# Reading a nanobody interface with EthD

The target, Ethyl tert-butyl ether degradation EthD from Helotiales (possibly one domain of the protein): MASQEIVVTLLYPATEKFDMNYYLTSHMATVEKQFTPTGLTKWQVVKAAPDTGYSTVCHLWFKSKEAADECFASAGNIMADIPNYTDVKPVTIGGQVVGGN

The starting binder, a 125-residue nanobody: QVQLQESGGGTVQPGGSLKLSCSAAPEYMKYLELVGWFRQAPGQEREFVAGILSIDGSTYYADSVKGRFTISRDNAMNAVYLQMNSVKAEDTAVYYCAATFILLRSSAEEDYSYWGQGTQVTVSS

Structure prediction before any mutation:
């Protein structure tokens, strides 16, 4: 049985407008509540080091690509919330988990 | 729901031009990573036509349409277009817009999670 677990990583380009408190307490709370029943298994938010070109990085673990697709298909409210904490569009990178501990 | 809506299909003469559009609600269209066009002629399997990546605007084309078709993205209109020039009889097909938020394999049909209902293009003299 092959692992189907994936990570979606959202990289927010550097900006003076990123409301981390709102992001963690409101936006990600909504993401967790809405996506966990459908296959989000873990999330992690990282404050990026200075001079990296990014301010915030979010990692979302899903049990499969199909689960992630289902989550995003119903995520209009989550996507519409992005302007409430930042003025940039995140860069999205998806990948299959091929190792770890 | 991600609802992809195709428009612009119709009848066009050989050698003519036609422009297809694919739209969705702005909150989805803004964040789709890959949007593409596929087509299916009667009795044939669905085939890739063109795709455009959000991250850098890179475009991909099937060999059969290179130089004749152009895919483009208009962020203000929340739409992706397929400009079809120098059309041929073999371009007759139902054209489907398809998209995904998560790209695992570039341009692979399996990565396209959302599909429109299709728009008919007929090339006839």
């Amino acid at each position: 049985m092959a692992s189907q677990e994936i990570v979606v990583t959202l990289l927010y380009p550097a900006t003076e407008k990123f409301d981390m408190n709102y992001y963690l307490t409101s936006h990600m709370a909504t993401v967790e509540k809405q996506f966990t029943p459908t296959g989000l298994t873990k999330w992690q938010v990282v404050k990026a080091a200075p001079d990296t070109g990014y301010s915030t990085v979010c990692h979302l673990w899903f049990k499969s690509k199909e689960a992630a697709d289902e989550c995003f298909a119903s995520a209009g409210n989550i996507m519409a919330d992005i302007p409430n904490y930042t003025d940039v569009k995140p860069v999205t990178i998806g990948g299959q988990v091929v190792g770890g501990n | 729901q991600v609802q992809l809506q195709e428009s612009g299909g119709g009848t066009v003469q050989p050698g003519g031009s036609l422009k297809l559009s694919c739209s969705a609600a702005p909150e989805y269209m803004k964040y789709l990573e890959l949007v593409g066009w596929f087509r299916q002629a009667p009795g044939q399997e669905r085939e890739f036509v063109a795709g455009i990546l959000s991250i850098d605007g890179s475009t991909y084309y099937a060999d059969s349409v290179k130089g004749r078709f152009t895919i483009s993205r208009d962020n203000a209109m929340n739409a992706v277009y397929l400009q079809m020039n120098s059309v041929k009889a073999e371009d007759t097909a139902v054209y489907y817009c398809a998209a995904t938020f998560i790209l695992l394999r570039s341009s692979a049909e399996e990565d396209y999670s959302y599909w429109g209902q299709g728009t008919q293009v007929t090339v006839s003299s």

The site combines helical target residues, including K65, D69, F72, A73, G76, M79 and I82, with strand residues V8, V91, T92 and G94 and the loop residue K89. The binder reaches it mainly through CDR1 and CDR3. Numbering is sequential along each chain and follows no antibody scheme.

All structures and binding changes here are computed, not measured. Each mutant is built on the baseline, the best design so far, and compared with it.

## 1. K30R

Upon K30R, the complex is predicted to form more readily. This CDR1 position hydrogen-bonds to target K89 through its backbone both before and after, so the contacts do not explain the gain. R30 enters the baseline.

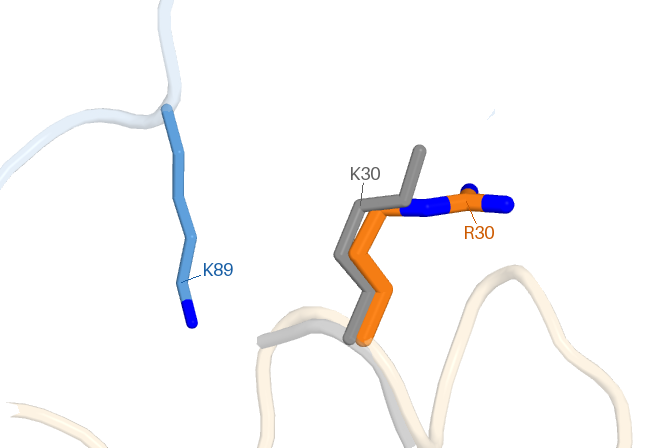
K30R beside target K89, with the old side chain gray, the new one orange and target residues blue. The close-ups each come from a single predicted structure, whose polar contacts are dashed; only those that persist from model to model count as bonds in the text.

## 2. D111S

The prediction for D111S is that binding stays about flat. In CDR3, the backbone of D111 hydrogen-bonds to target K65, whereas serine makes no lasting contact. That bond may be dispensable, or offset by a new one from binder E33 to the backbone of target T92. The baseline keeps D111.

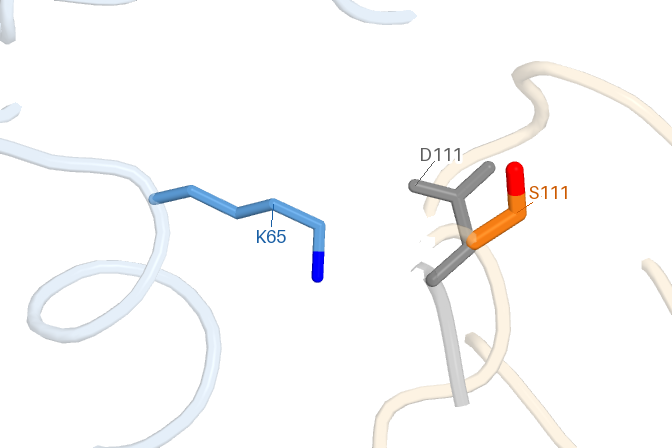
D111S with target K65.

## 3. F101W

For predicted binding, F101W is strongly detrimental. Either CDR3 ring lies against target F72 and M79, but with tryptophan, binder Y28 loses its contact with M79. The larger indole plausibly crowds a hydrophobic patch that the two loops share. F101 stays.

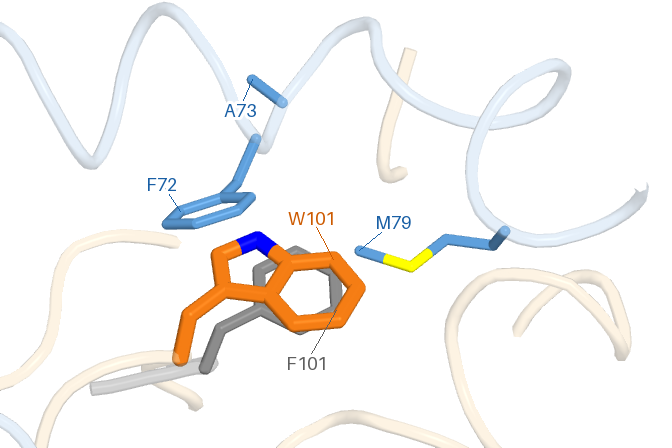
F101W with target F72, A73 and M79.

## 4. E27D

Upon E27D, the modelled complex forms far less readily. Glutamate in CDR1 rests against target G76 and A80; aspartate, one methylene shorter, holds neither. Backbone hydrogen bonds from binder V2 to target A73 and binder R30 to target K89 also disappear. Since the charge is unchanged, reach or loop shape probably matters. E27 stays.

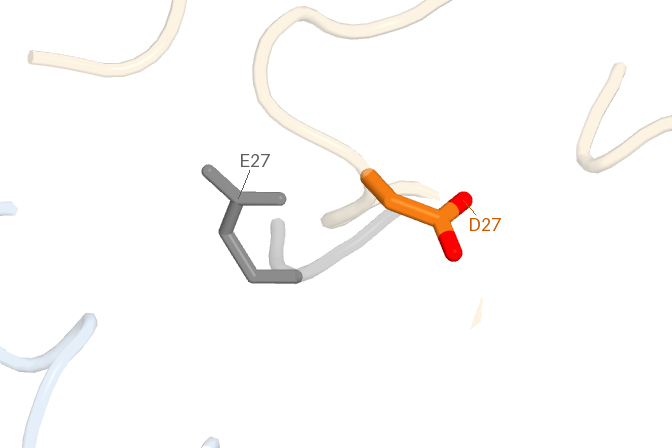
E27D, with the old binder laid onto the new pose and no target residue near enough to draw.

## 5. Y31P

Here is the prediction for Y31P: binding is sharply down. The CDR1 tyrosine covers target M79, I82 and K89, and proline gives up these contacts. Binder E27 and Y28 lose contacts too, suggesting that the loop suffers from the missing ring, proline's constrained backbone, or both. Y31 stays.

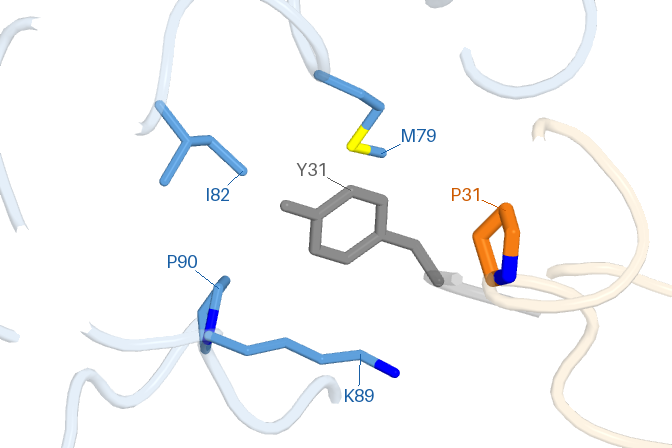
Y31P with target M79, I82, K89 and P90.

## 6. L34D

L34D is predicted to be very detrimental to binding. Neither residue at this CDR1 position engages the target, yet binder V2 loses its bond to target A73, and binder I102 leaves target V8. The effect looks indirect, perhaps a charge unsettling the support beneath the loops. The mutation is dropped.

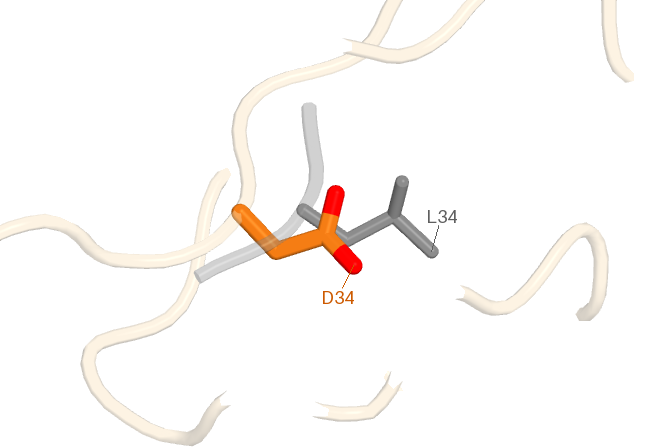
L34D, with no target residue close enough to show.

## 7. S113D

With S113D, the complex is expected to form less readily. The CDR3 serine hydrogen-bonds to target K65 and D69. Aspartate gains a salt bridge with K65 but puts its negative charge beside D69, and repulsion may outweigh the attraction. A charged side chain has to suit all its neighbors. The baseline is unchanged.

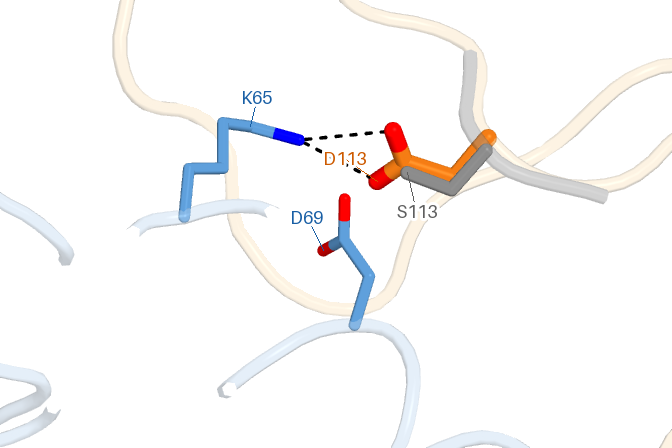
S113D with target K65 and D69.

## 8. S58P + T100S

The computed call for S58P + T100S is that binding falls steeply. Position 58 in CDR2 stays clear of the target. In CDR3, T100 only grazes target K65 and D69, while serine hydrogen-bonds to both. However, binder V2, E27 and Y28 lose contacts along target A73 to G76, so new hydrogen bonds need not mean a better interface. The mutations' effects cannot be separated here, and the pair is dropped.

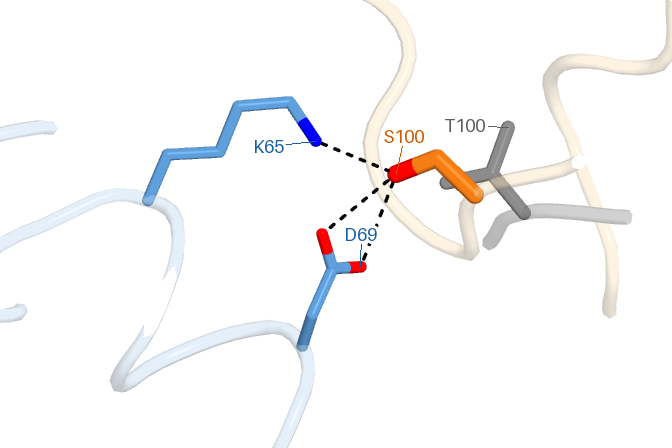
T100S with target K65 and D69.

## 9. Y28L + Y31W

For modelled binding, the CDR1 pair Y28L + Y31W is detrimental. Y28 hydrogen-bonds to the backbone of target A73 and G76 and lies along the helix as far as M79. Leucine has no hydroxyl and merely brushes that surface. W31 keeps the tyrosine's partners and adds target P90. Losing Y28's bonds is a plausible cause, though it is not isolated. Both tyrosines stay.

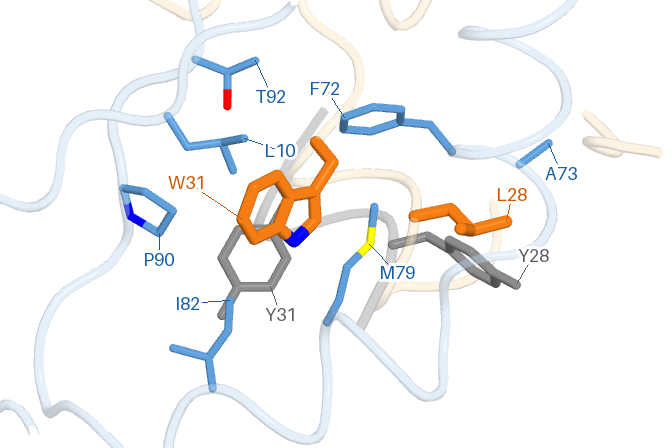
Y28L + Y31W with target L10, F72, A73, M79, I82, P90 and T92.

## 10. E33Q

Upon E33Q, the predicted complex forms more readily. In the baseline, this CDR1 glutamate has no consistent partner, while glutamine settles against target T92. Binder Q1 also gains contact with target A73. A neutral amide is probably easier than a carboxylate to place against this uncharged stretch of strand. Q33 joins R30 in the baseline.

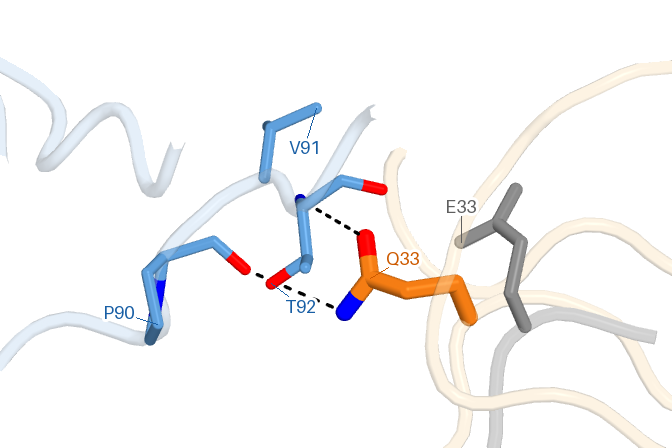
E33Q with target P90, V91 and T92.

## 11. R30L + Y31L

Here is the prediction for R30L + Y31L: binding is far down. The binder shifts on the target. L30 adds target M79 to its contact with K89, while L31 meets F72 and M79 but gives up the tyrosine's I82, K89 and P90. Binder V2 also loses its bond to target A73. These CDR1 leucines seem to favor a poorer placement, and neither is kept.

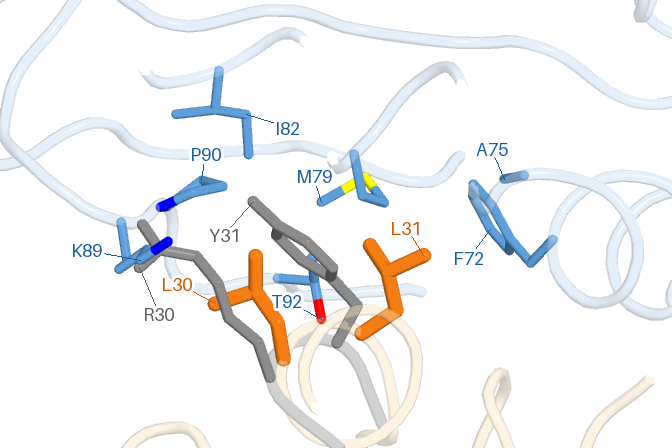
R30L + Y31L, with the old binder laid onto the new pose, near target F72, A75, M79, I82, K89, P90 and T92.

## 12. I102P + L104G

For binding, I102P + L104G is predicted to be severely detrimental. In the baseline's CDR3, I102 sits against target V8, A68 and F72, and L104 against K65 and G94. The mutant cannot be placed reliably on the target, so its contacts are unknown. Lost hydrophobic bulk or altered backbone geometry could be responsible. The pair is dropped.

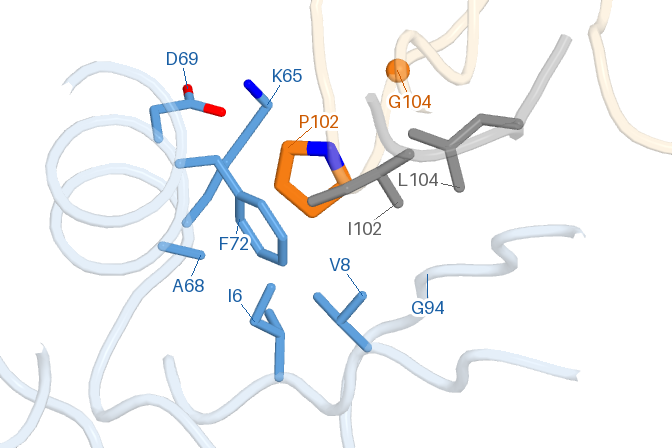
I102P + L104G with target I6, V8, K65, A68, D69, F72 and G94.

## 13. L34N + S113P

Upon L34N + S113P, the complex is computed to form more readily. N34 stays off the target, as leucine does. P113 gives up serine's hydrogen bonds to target K65 and D69 but still touches D69, and binder I102 loses target F72. The contacts do not explain the gain. Proline may stiffen CDR3, and both new residues avoid the charge of the aspartates tried earlier, but neither can take the credit alone. Both enter the baseline.

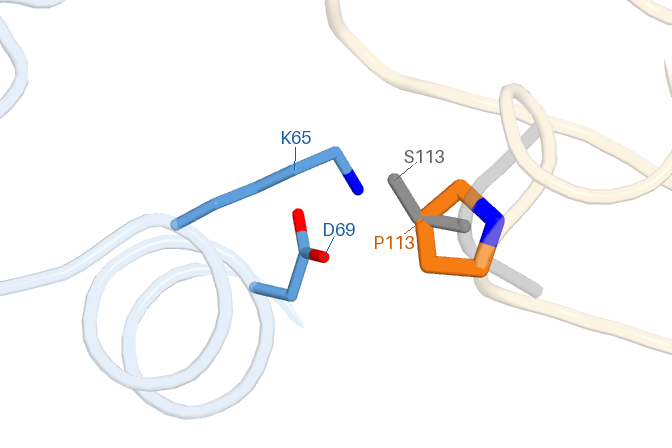
S113P with target K65 and D69.

## 14. S107G

The call for S107G is that predicted binding is essentially flat. This CDR3 position makes no sustained target contact with either residue, and it apparently tolerates glycine's flexibility. The baseline keeps S107.

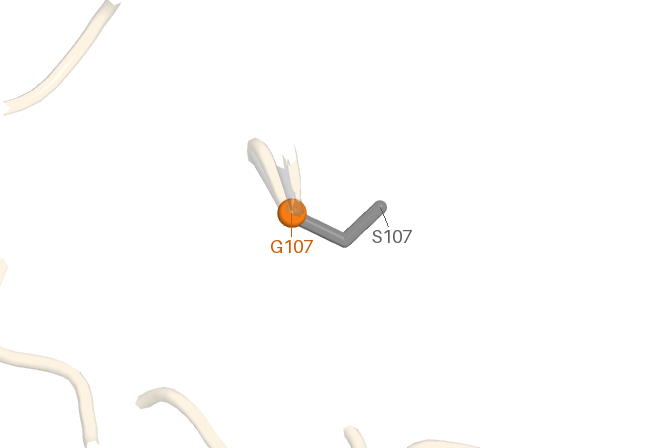
S107G, with no target residue within drawing range.

## 15. T100S + L104S

For predicted binding, T100S + L104S is beneficial. In the present baseline neither CDR3 position holds the target, nor does either serine. Elsewhere, binder Q33 gains a hydrogen bond to the backbone of target T92, while binder R30 loses its bond to target K89. Smaller side chains may let the loops settle differently. T100S also appears in the much poorer mutant 8, so its partner mutation or background evidently matters. Both serines are carried forward.

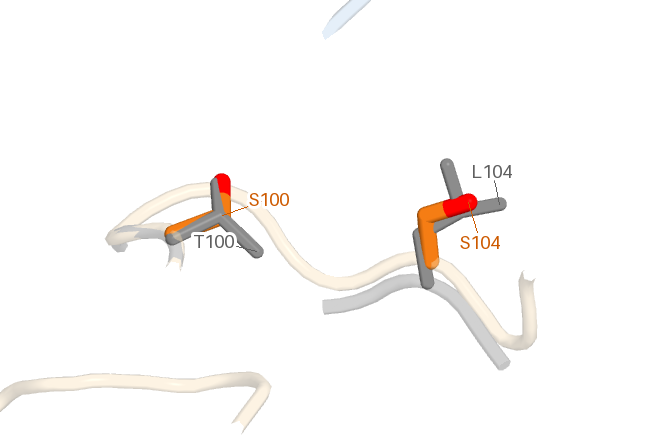
T100S + L104S, with no target residue near enough to appear.

## 16. F101R + Y114W

With F101R + Y114W, the complex is predicted to form far less readily. In CDR3, F101 covers target F72 and M79, while Y114 hydrogen-bonds to the backbone of target D69 and leans on A73. No dependable binding geometry emerges for the mutant. Arginine would bring charge to a hydrophobic patch, and tryptophan lacks tyrosine's hydroxyl; either could hurt. Neither is kept.

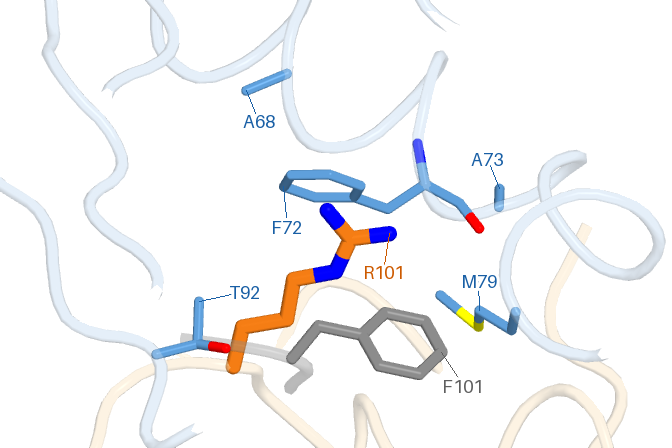
F101R, with the mutant laid onto the earlier design's pose, near target A68, F72, A73, M79 and T92.

## 17. Y31L + L103V

Here is the computed call for Y31L + L103V: binding is down. L31 keeps target M79, I82, K89 and P90. In CDR3, V103 retains leucine's backbone hydrogen bond to target T92 and its contact with I93. Binder Q33, however, loses its bond to the T92 backbone. Smaller side chains may fill the same space less well, though the cause is not isolated. The baseline stands.

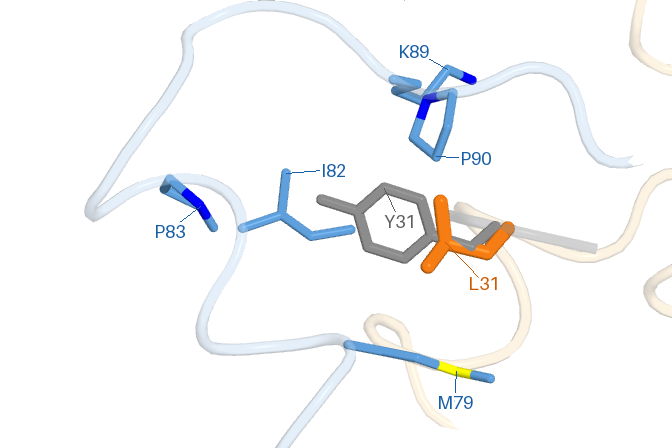
Y31L with target M79, I82, P83, K89 and P90.

## 18. Y31W + Q33Y

For modelled binding, Y31W + Q33Y is strongly detrimental. W31 keeps target M79 and I82 but loses K89 and P90. Q33 hydrogen-bonds to the backbone of target P90 and T92, whereas Y33 finds no stable partner. Binder I55 also leaves target V91. The bulkier pair probably fits poorly against the strand edge, and it is dropped.

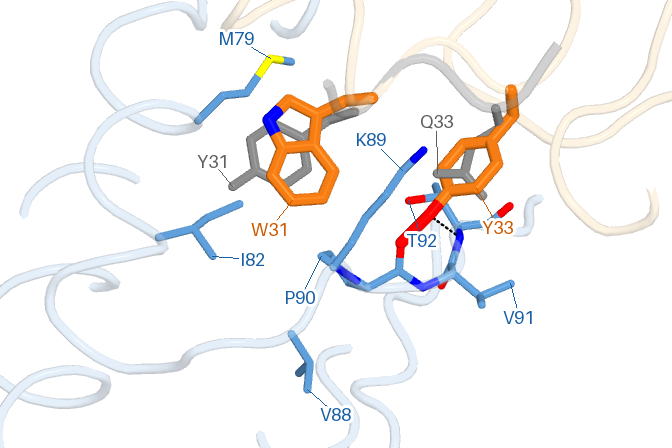
Y31W + Q33Y with target M79, I82, V88, K89, P90, V91 and T92.

## What this target wants

The best design is mutant 15, carrying K30R + E33Q + L34N + T100S + L104S + S113P: QVQLQESGGGTVQPGGSLKLSCSAAPEYMRYLQNVGWFRQAPGQEREFVAGILSIDGSTYYADSVKGRFTISRDNAMNAVYLQMNSVKAEDTAVYYCAASFILSRSSAEEDYPYWGQGTQVTVSS

Its interface is modelled with confidence, and its predicted binding is far better than the starting nanobody's.

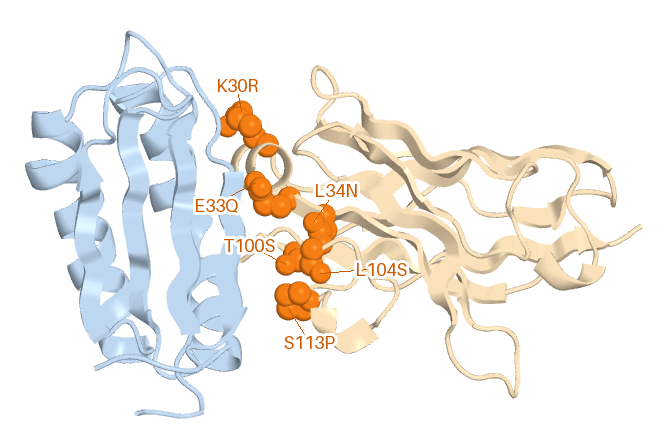
The final complex, with the target pale blue, the binder pale orange and side chains that differ from the start as orange spheres.

Along the target's helical surface, the predictions favor binder F101 against F72 and M79, Y31 spanning M79 to P90, and E27 long enough to reach G76 and A80. Binder Y28 and Y114 supply rings and hydrogen bonds to the helical backbone.

Along the target's strands, they favor neutral binder Q33 bonding to the backbone of P90 and T92, hydrophobic I102 against V8, I93 and G94, and L103 pairing its backbone with T92. Arginine is preferred to lysine at binder position 30. N34 with P113, and S100 with S104, are supported only as pairs.

The predictions disfavor aspartate at binder positions 27, 34 and 113, and tryptophan at 101. Every mutant replacing binder Y31 also fares worse, though only proline is tried alone. Above all, they favor preserving the close fit around target M79 and the hydrogen bonds to the target's backbone.